A single tyrosine is the only aromatic residue in a largely charged and polar patch of helices and loops on human COQ4, a mitochondrial protein of ubiquinone biosynthesis. COQ4 is our target, and the binder is an antibody Fv.

Target sequence: SDGAGPLYSHHLPTSPLQKGLLAAGSAAMALYNPYRHDMVAVLGETTGHRTLKVLRDQMRRDPEGAQILQERPRISTSTLDLGKLQSLPEGSLGREYLRFLDVNRVSPDTRAPTRFVDDEELAYVIQRYREVHDMLHTLLGMPTNILGEIVVKWFEAVQTGLPMCILGAFFGPIRLGAQSLQVLVSELIPWAVQNGRRAPCVLNLYYERRWEQSLRALREELGITAPPMHVQGLA

Starting design: VH: QVQLVQSGAEVKKPGASVKVSCKASGYTFTDYYMHWVRQAPGQGLEWMGYINPDSGYTNYAQNFKDRVTMTRDTSISTAYMELSRLRSDDTAVYYCAREGKTDYIWGSFDYWGQGTTVTVSS VL: DIVMSQSPSSLSASVGDRVTITCKSSQSVLYSRNNKNYLAWYQQKPGKSPKLLIYWASTRESGVPDRFSGSGSGTDFTLTISSLQPEDFATYYCQQYYSYYTFGQGTKLEIK

The two are predicted to dock like this:
């Protein structure tokens, strides 16, 4: 039998040359077609190693972050109690997250498994980041339209430094119309950057144990200010 | 049989630097954090910092942050601690210690090197 | 910074005695979400490196005799040696690993 086994479920070990080719190819494909989410994922997994180590190490120093790393919570349809979320008070994190999923017609189960990270713990960190991305939409009050995604990417780039977030932040605006671009540059990027610098690392938040917390109170705890405008109407 | 074997004793003058090595065997070197702890004569244990041998990421105790550098060479499974601008109160035994791997990242120190005596005198 | 205070600084006891050493932290080292105390005990004999005895406040490391036991929670912890043996002459240190790493100042145990 295989006494060593894979480092984690779905791991595909790759050589440094293979990683280089995957990184270059995925970057090119993601720039050519930003809707290739599988290529964005490959890019993140093959280029984020150093940044993921920094993120993991800072999580270890934070008691809540350390608990997340130990318990390895997952956000998926199999781990979420949607009935419980629906029963929560209006304005709670869980209720607003459920509203985000419903309004935007998204599911936590749409994410590809992590494959190319050669460390089990770092693979969890990038998987956790992907799973909590929708929570960042909820925290920031941003929809899933193109403008909202770009704003979240600017926040994530400041917070994480992940190459895939930086790429999305800088090249996502190519698809915006003139009004949205003007608002993005003059109002939304400064807001996102300021909040990204001010807030503590949002990967350290154990969202699954905070479903009942008032979103307003959580934003105050994190130092996240209200967005300058409702973005949904501008898409 | 996990072993951490440190380099030999050093005598240094104030203002100099010392580099202590710690060679690991009996386990996968890059899977476990390596810590450095010192003990002045007749005194207790003082944590200096750690290195993740896989990434090279370091985190230093505040008292040592501007004088210590921790490195490693994964090809020979060896960690290094360099302390610069030595003072007489840096006279101590310096230990490397491995952080035990569990399902939880934050662990106690399960294996220790034999210690390296560093004496700083004029 | 979590400060660890041990008492007593030293003690003398006879072979066969029950010995207790206490350790107090300036902040709780109990992480309520996993219900574990991030506290370890080490034994250091003269001229030797420290040896891990107890981790998670009460779990004995492999190969440690069962006369050693740890107890306590939150801020107050105790190492107990139920029947002191001649080889137990050593200095004992507690250590928290909840937030970074700090050691108690040590307790020197002398055998009469």
């Amino acid at each position: 039998s295989d006494g060593a086994g894979p480092l984690y479920s779905h791991h595909l070990p790759t050589s440094p040359l293979q990683k280089g080719l995957l990184a270059a190819g995925s970057a090119a494909m993601a720039l050519y077609n930003p809707y290739r989410h599988d290529m964005v994922a490959v890019l993140g997994e093959t280029t984020g190693h150093r940044t993921l180590k920094v993120l993991r190490d800072q999580m270890r120093r934070d008691p809540e972050g350390a608990q997340i790393l130990q318990e390895r919570p997952r956000i998926s349809t199999s781990t979420l109690d949607l009935g419980k979320l629906q029963s929560l008070p209006e304005g709670s994190l869980g209720r607003e997250y459920l509203r985000f999923l419903d309004v935007n017609r998204v599911s936590p189960d749409t994410r590809a498994p992590t494959r190319f990270v050669d460390d089990e713990e770092l693979a969890y960190v990038i998987q956790r980041y992907r799973e909590v991305h929708d929570m960042l939409h909820t925290l920031l009050g941003m929809p899933t339209n193109i403008l909202g995604e770009i704003v979240v990417k600017w926040f994530e780039a400041v917070q994480t430094g992940l190459p895939m977030c930086i790429l999305g932040a800088f090249f996502g605006p190519i698809r915006l119309g003139a009004q949205s671009l003007q608002v993005l540059v003059s109002e939304l990027i400064p807001w996102a950057v300021q909040n990204g610098r001010r807030a503590p690392c949002v990967l350290n938040l154990y969202y699954e144990r905070r479903w009942e917390q008032s979103l307003r109170a959580l934003r105050e705890e994190l130092g996240i200010t209200a967005p300058p405008m409702h973005v949904q109407g501008l898409a | 049989q996990v072993q951490l074997v440190q380099s030999g004793a050093e005598v240094k003058k104030p203002g100099a630097s010392v580099k202590v090595s710690c060679k690991a065997s009996g386990y996968t070197f890059t899977d476990y954090y390596m810590h450095w702890v010192r003990q002045a004569p007749g005194q207790g244990l003082e944590w200096m910092g750690y290195i993740n041998p896989d990434s090279g990421y370091t985190n230093y105790a505040q008292n040592f942050k501007d004088r210590v550098t921790m490195t490693r060479d994964t090809s020979i499974s060896t960690a290094y601690m360099e302390l610069s601008r030595l003072r007489s109160d840096d006279t101590a035994v310096y230990y490397c210690a491995r952080e035990g791997k569990t399902d939880y990242i934050w662990g106690s120190f399960d294996y220790w090197g034999q210690g390296t005596t560093v004496t700083v005198s004029s | 910074d979590i400060v660890m205070s041990q008492s007593p600084s030293s003690l003398s006891a006879s072979v066969g005695d029950r010995v207790t050493i206490t350790c107090k932290s300036s902040q709780s080292v109990l992480y309520s979400r996993n219900n574990k105390n991030y506290l370890a005990w080490y034994q250091q004999k003269p001229g030797k490196s420290p040896k891990l005895l107890i981790y998670w406040a009460s779990t004995r490391e492999s190969g440690v005799p069962d006369r050693f036991s740890g107890s306590g929670s939150g801020t107050d912890f105790t190492l107990t040696i139920s029947s002191l043996q001649p080889e137990d002459f050593a200095t004992y240190y507690c250590q928290q690993y909840y937030s970074y790493y700090t050691f108690g100042q040590g307790t020197k145990l002398e055998i009469k």

Every structure and every effect on binding described here is computed rather than measured. Residues are numbered sequentially along each chain, not by an antibody convention.

## Step 1: CDR-H2 and CDR-L1

We begin with heavy-chain S55E and light-chain Y31Q and R33H. The starting design has no reliable placement on the target, so the old residues have no assignable contacts. Predicted binding for this variant seems just as poor as for the start. Its placement is equally uncertain, leaving no chemistry to interpret, and the starting design stays.

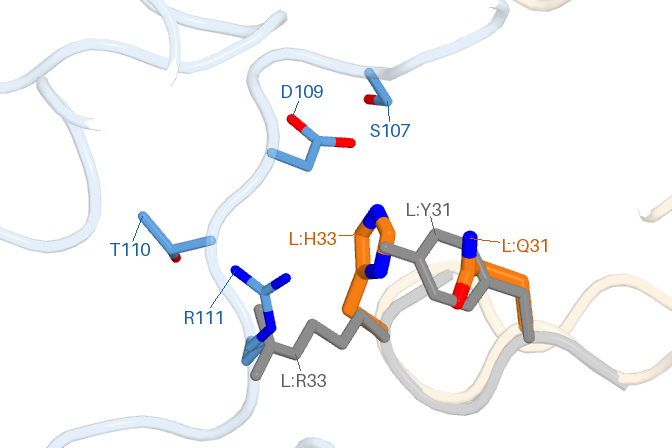
Light-chain R33H and Y31Q near target Ser107, Asp109, Thr110 and Arg111, with the old binder laid onto the new pose, old side chains gray, new ones orange and target residues blue. Here and below, any dashes link polar atoms that lie close in one sampled model; some don't hold up in repeat predictions, and the text doesn't count them.

## Step 2: Two tyrosines

Heavy-chain Y33Q trades a ring for an amide, and light-chain Y98F removes a hydroxyl. Neither tyrosine has a known partner. When both changes are introduced, predicted binding remains poor. The antibody still finds no convincing position, and we keep neither.

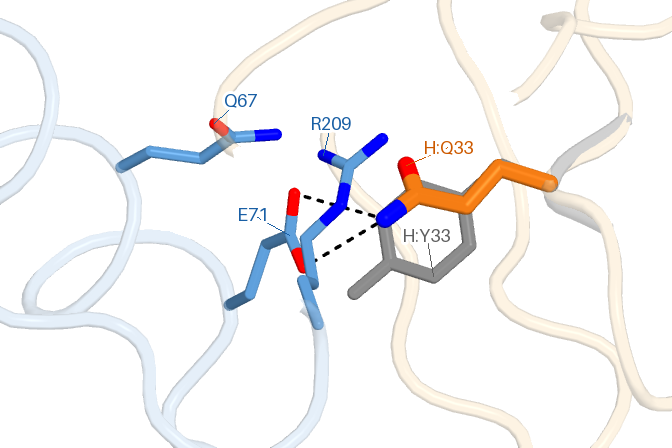
Heavy-chain Y33Q near target Gln67, Glu71 and Arg209, with the old binder laid onto the new pose.

## Step 3: Three positions in CDR-H2

Heavy-chain D54N, Y57G and N59Y alter a loop whose contacts are still undefined. Relative to the start, predicted binding improves greatly.

The antibody now settles with heavy-chain Tyr59 against target Gln70, while heavy-chain Asn54 and Gly57 make no lasting contact. Shedding a charge and a bulky ring may let the loop approach, but no single change can take the credit. All three carry forward.

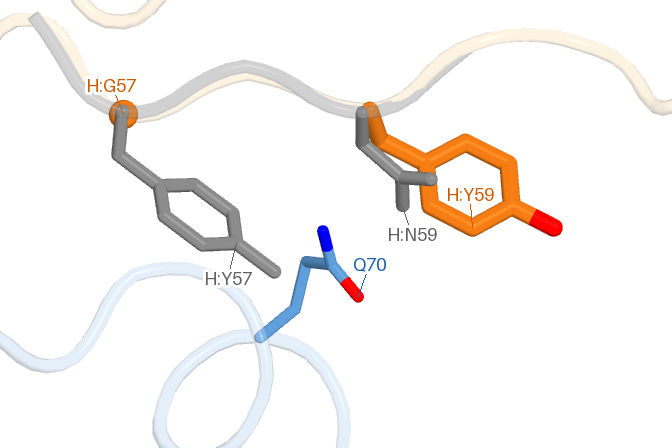
Heavy-chain Y57G and N59Y beside target Gln70, with the old binder laid onto the new pose.

## Step 4: Across the heavy chain

The heavy-chain changes are Y59K, K65Q in the framework, and D103N and I105F in CDR-H3. Beforehand, Tyr59 rests on target Gln70, Ile105 grazes target Glu64, Arg209 and Arg210, and the other two lack steady partners. Predicted binding seems far stronger than for the best design so far.

Heavy-chain Lys59 keeps the Gln70 contact, and Phe105 lies against target Arg210 and Glu221. A broad ring plausibly covers the carbon stems of those charged side chains better than isoleucine, though its effect is not isolated. We keep all four.

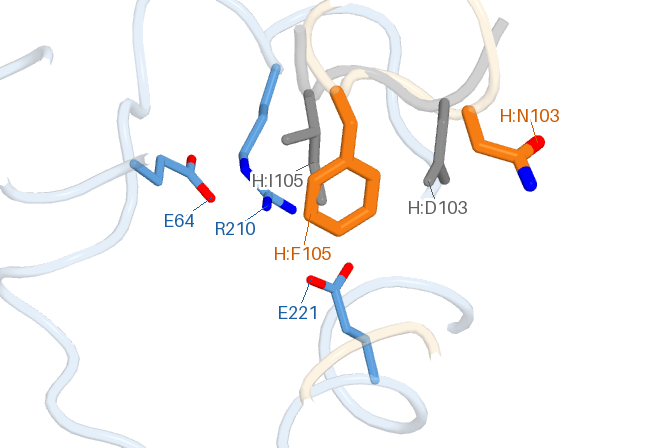
Heavy-chain I105F and D103N with target Glu64, Arg210 and Glu221.

## Step 5: Aromatics in three loops

Heavy-chain G57Y and S108Y replace residues with no steady contact, while light-chain Y100W replaces a tyrosine that brushes target Ala66 and Gln70. When these enter the best design so far, modelled binding declines sharply.

Heavy-chain Tyr57 hydrogen-bonds to target Gln70 and leans on Glu71, but its neighbours pay: heavy-chain Asn52 loses its hydrogen bond to Glu71, and Thr58 and Lys59 lose their hold on Gln70. New contacts may therefore displace more useful ones. The set is dropped.

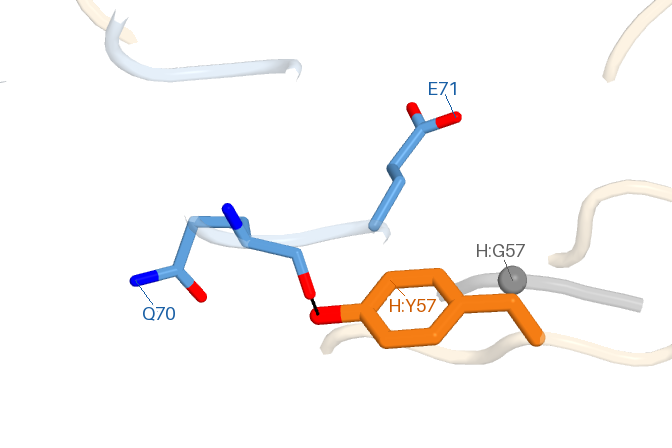
Heavy-chain G57Y with target Gln70 and Glu71.

## Step 6: Heavy-chain position 108

Now heavy-chain S108Y comes alone, replacing a serine with no steady target contact. Relative to the best design so far, predicted binding deteriorates greatly. The complex can no longer be modelled with confidence, so contacts offer no explanation, although the ring might disturb CDR-H3. The step 4 design stands.

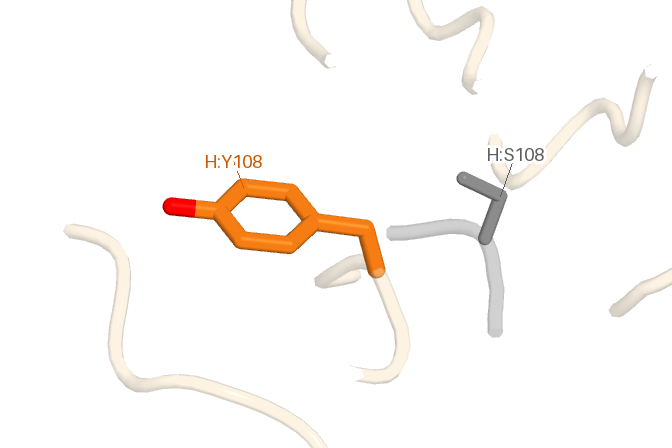
Heavy-chain S108Y, with no target residue near enough to draw.

## Step 7: CDR-H3 with CDR-L3

Heavy-chain S108Y is paired with light-chain Y100W. Again, the serine has no partner and the tyrosine only skims target Ala66 and Gln70. Predicted binding seems far stronger than for the best design so far, and both changes carry forward.

Light-chain Trp100 spreads over target Ala66, Gln67 and Gln70, while heavy-chain Tyr108 makes no steady contact. Comparison with step 6 credits the tryptophan in this background, probably because its larger ring covers more of the helix. Step 5 differs only by heavy-chain G57Y, which identifies that change as the liability there.

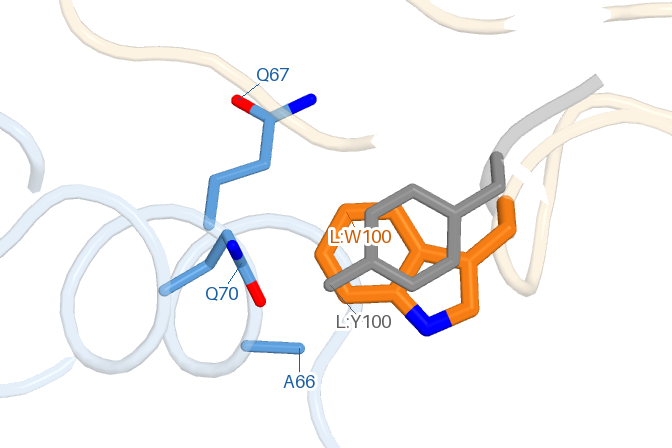
Light-chain Y100W with target Ala66, Gln67 and Gln70.

## Step 8: Exchanging rings

Next come heavy-chain F105Y and W106F with light-chain Y101W. Heavy-chain Phe105 touches target Glu221, and Trp106 nestles against target Glu64, Tyr206 and Arg209 while hydrogen-bonding to Gln67. Light-chain Tyr101 just reaches that glutamine. When the rings are exchanged, predicted binding declines steeply.

The antibody shifts. Heavy-chain Tyr105 meets target Pro63, Glu64 and Arg209, heavy-chain Phe106 meets Pro63 and Gln67, and light-chain Trp101 has no steady partner. Phenylalanine lacks tryptophan's breadth and ring NH, making W106F a plausible but unproven cause. None is kept.

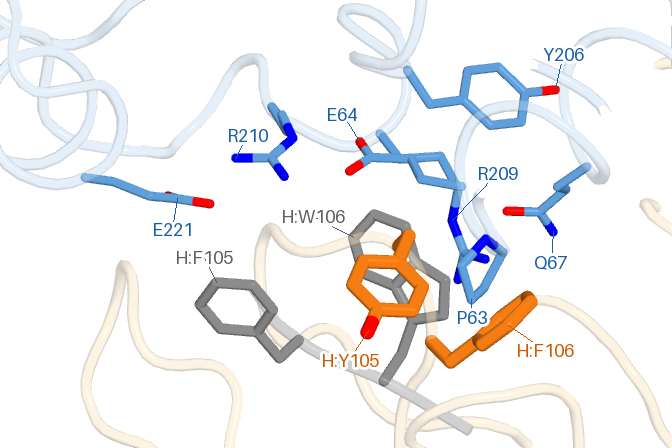
Heavy-chain W106F and F105Y among target Pro63, Glu64, Gln67, Tyr206, Arg209 and Glu221.

## Step 9: A hydroxyl and an acid

Heavy-chain F105Y alters the ring touching target Glu221, and light-chain S99D replaces a serine without steady contacts. Against the best design so far, computed binding deteriorates, and both are discarded.

Heavy-chain Tyr105 gains hydrogen bonds to target Arg210 and Glu221, while light-chain Asp99 finds no partner, so the contacts do not explain the loss. The cost of stripping water from polar groups is one possibility.

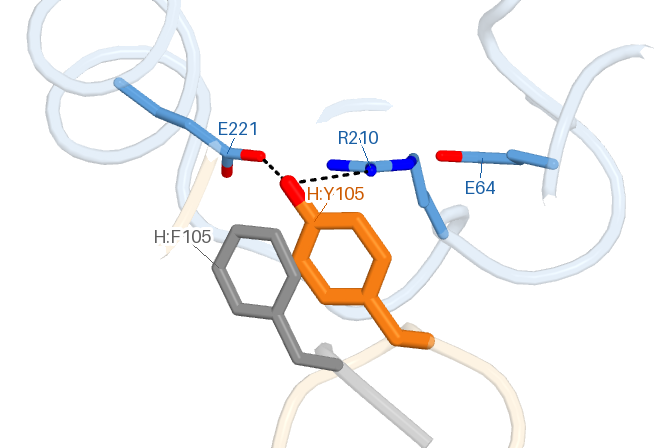
Heavy-chain F105Y with target Glu64, Arg210 and Glu221.

## Step 10: Heavy-chain position 50

Heavy-chain Y50S replaces a tyrosine that lies against target Glu71 and hydrogen-bonds to it. Predicted binding seems far weaker than for the best design so far.

Serine makes no steady contact, and packing is also lost at heavy-chain Phe105 and between light-chain Trp100 and target Ala66. A hydroxyl apparently needs the ring to carry it to the glutamate. Tyrosine stays.

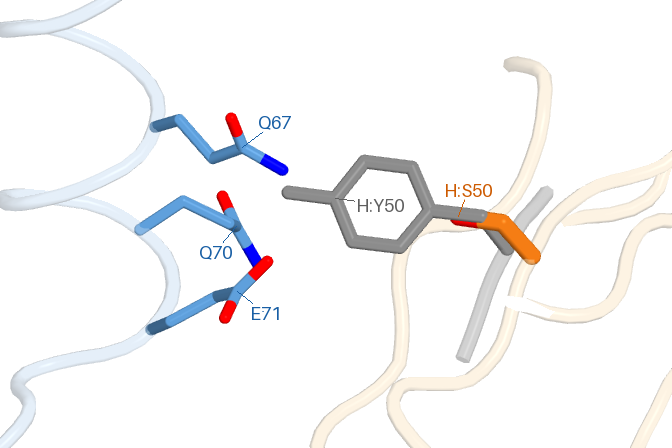
Heavy-chain Y50S with target Gln67, Gln70 and Glu71.

## Step 11: Two threonines

Consider heavy-chain T30D and T58Y. Thr30 has no steady partner, and Thr58 hydrogen-bonds through its backbone to target Gln70. When both are introduced, predicted binding holds roughly steady.

Heavy-chain Asp30 remains unengaged, and Tyr58 makes the same backbone bond. Such a bond can survive a very different side chain, which probably explains the tolerance. Neither change is adopted.

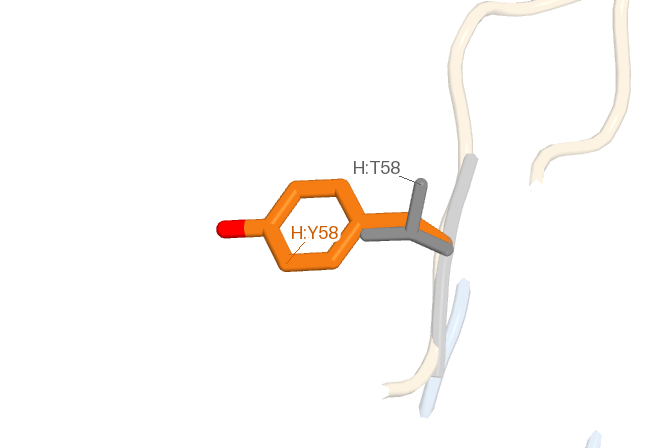
Heavy-chain T58Y, with no target residue near enough to draw.

## Step 12: Basic side chains

Heavy-chain S55R replaces a serine grazing target Glu71, and heavy-chain R98K replaces an arginine without steady target contact. Relative to the best design so far, predicted binding improves slightly.

Heavy-chain Arg55 rests on target Thr79, while Lys98 stays unengaged. With no new salt bridge, longer reach may be the benefit, though the two changes are not separated. Both carry forward.

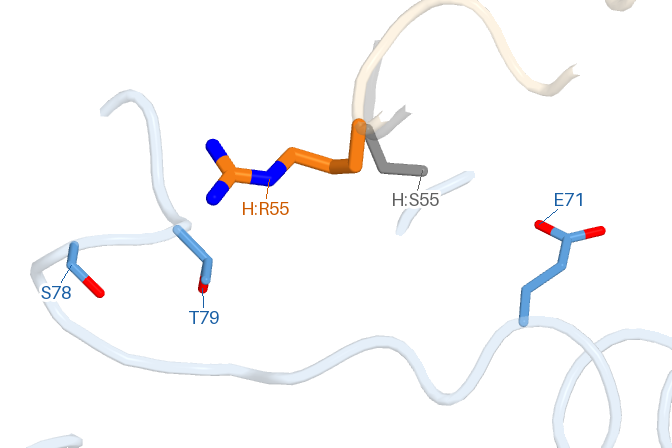
Heavy-chain S55R with target Glu71, Ser78 and Thr79.

## Step 13: Heavy-chain position 104

Heavy-chain Y104R replaces a tyrosine lying across target Arg210, Glu212 and Gln213. Its backbone hydrogen-bonds to Arg210, and its side chain to the backbone of Gln213. Expected binding seems far weaker than for the best design so far.

The arginine only brushes target Gln213, Ala217, Glu220 and Glu221, and heavy-chain Phe105 and Trp106 lose contacts too. Nearby acids apparently cannot compensate for the ring's fit, so we retain tyrosine.

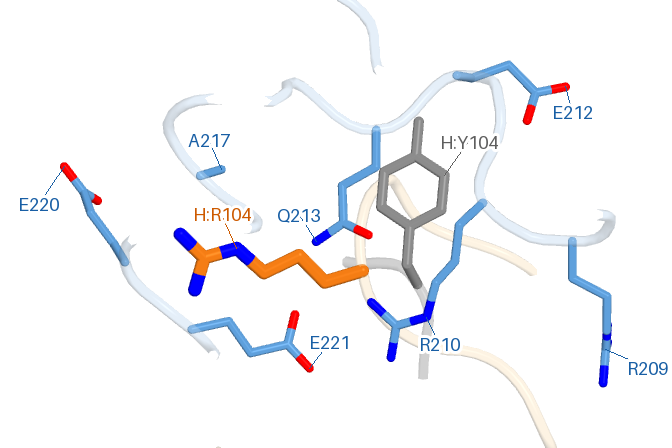
Heavy-chain Y104R among target Arg210, Glu212, Gln213, Ala217, Glu220 and Glu221.

## Step 14: Light-chain position 33

Light-chain R33I replaces an arginine that forms salt bridges with target Glu64 and Glu221, touches Pro200 and hydrogen-bonds to the Asn204 backbone, although it sits near the like charge of target Arg210. When isoleucine is introduced, predicted binding declines.

Of these contacts, only Pro200 remains. The lost polar interactions probably outweigh any relief from repulsion, and arginine stays.

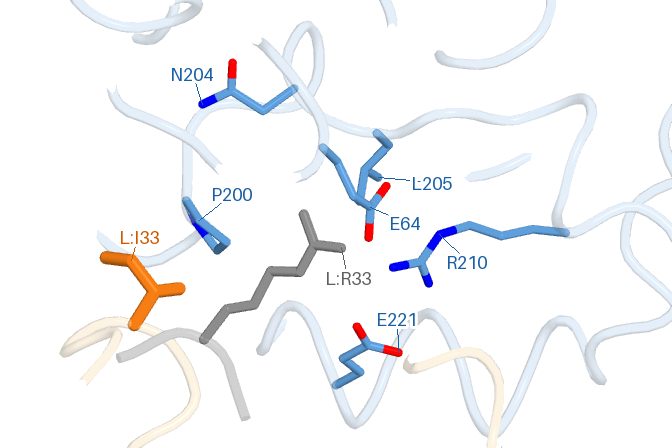
Light-chain R33I with target Glu64, Pro200, Asn204, Arg210 and Glu221.

## Step 15: A serine and two rings

Heavy-chain R55S and F105Y replace residues touching target Thr79 and Glu221, respectively, while light-chain Y38W replaces one without steady contact. Relative to the best design so far, predicted binding is about unchanged.

Heavy-chain Ser55 grazes target Glu71, heavy-chain Tyr105 adds a hydrogen bond to Glu221, and light-chain Trp38 reaches Pro63. However, light-chain Arg33 loses its salt bridge to target Glu221, and heavy-chain Tyr104 its hydrogen bond to Gln213. Gains and losses may cancel, and the set is not kept.

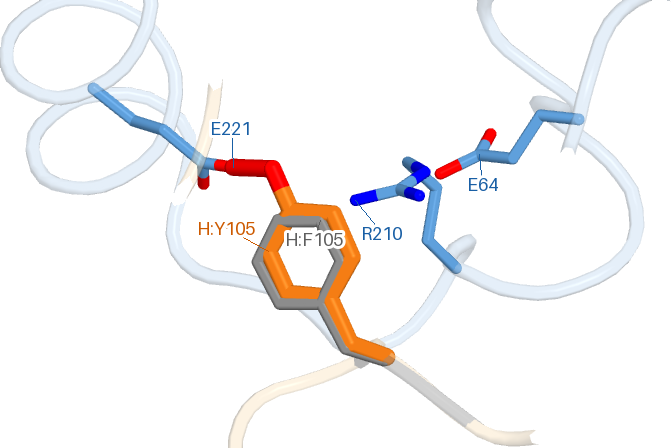
Heavy-chain F105Y beside target Glu64, Arg210 and Glu221.

## What the target asks of a binder

The overall best is the step 12 design, with a confidently modelled interface and far stronger predicted binding than the start. It carries heavy-chain D54N, S55R, Y57G, N59K, K65Q, R98K, D103N, I105F and S108Y, plus light-chain Y100W.

Final design: VH: QVQLVQSGAEVKKPGASVKVSCKASGYTFTDYYMHWVRQAPGQGLEWMGYINPNRGGTKYAQNFQDRVTMTRDTSISTAYMELSRLRSDDTAVYYCAKEGKTNYFWGYFDYWGQGTTVTVSS VL: DIVMSQSPSSLSASVGDRVTITCKSSQSVLYSRNNKNYLAWYQQKPGKSPKLLIYWASTRESGVPDRFSGSGSGTDFTLTISSLQPEDFATYYCQQYYSWYTFGQGTKLEIK

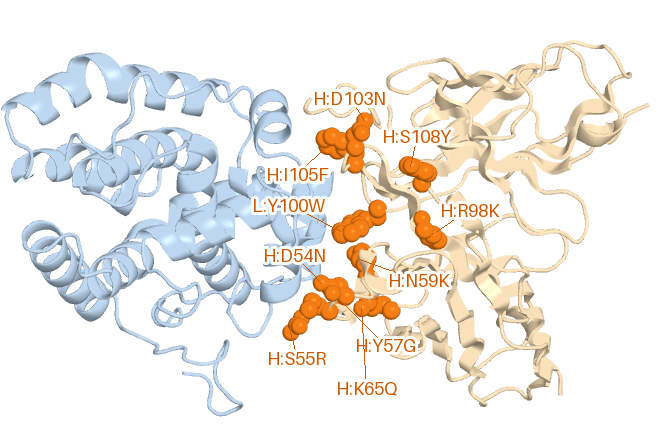
The final complex, with the target pale blue, the binder pale orange and side chains that differ from the start as orange spheres.

Along the target helix from Ala66 to Glu71, the predictions favor aromatic reach: tryptophan at light-chain 100 and tyrosine at heavy-chain 50. Glycine at heavy-chain 57 appears to leave room for neighbouring contacts. Heavy-chain Tyr33 and Asn52 also hydrogen-bond to target Glu71, though their contributions are not isolated.

Around target Tyr206 to Glu221, the predictions favor the heavy-chain aromatic run of Tyr104, Phe105 and Trp106, with the clearest evidence for Tyr104. They also favor a positive charge with specific partners, as light-chain Arg33 has in target Glu64 and Glu221.

They disfavor tyrosine at heavy-chain 57, serine at 50, arginine at 104, isoleucine at light-chain 33, and heavy-chain Tyr108 without light-chain Trp100. No variant with heavy-chain Tyr105 comes out ahead despite its hydrogen bonds, so judge each new contact together with what happens to its neighbours.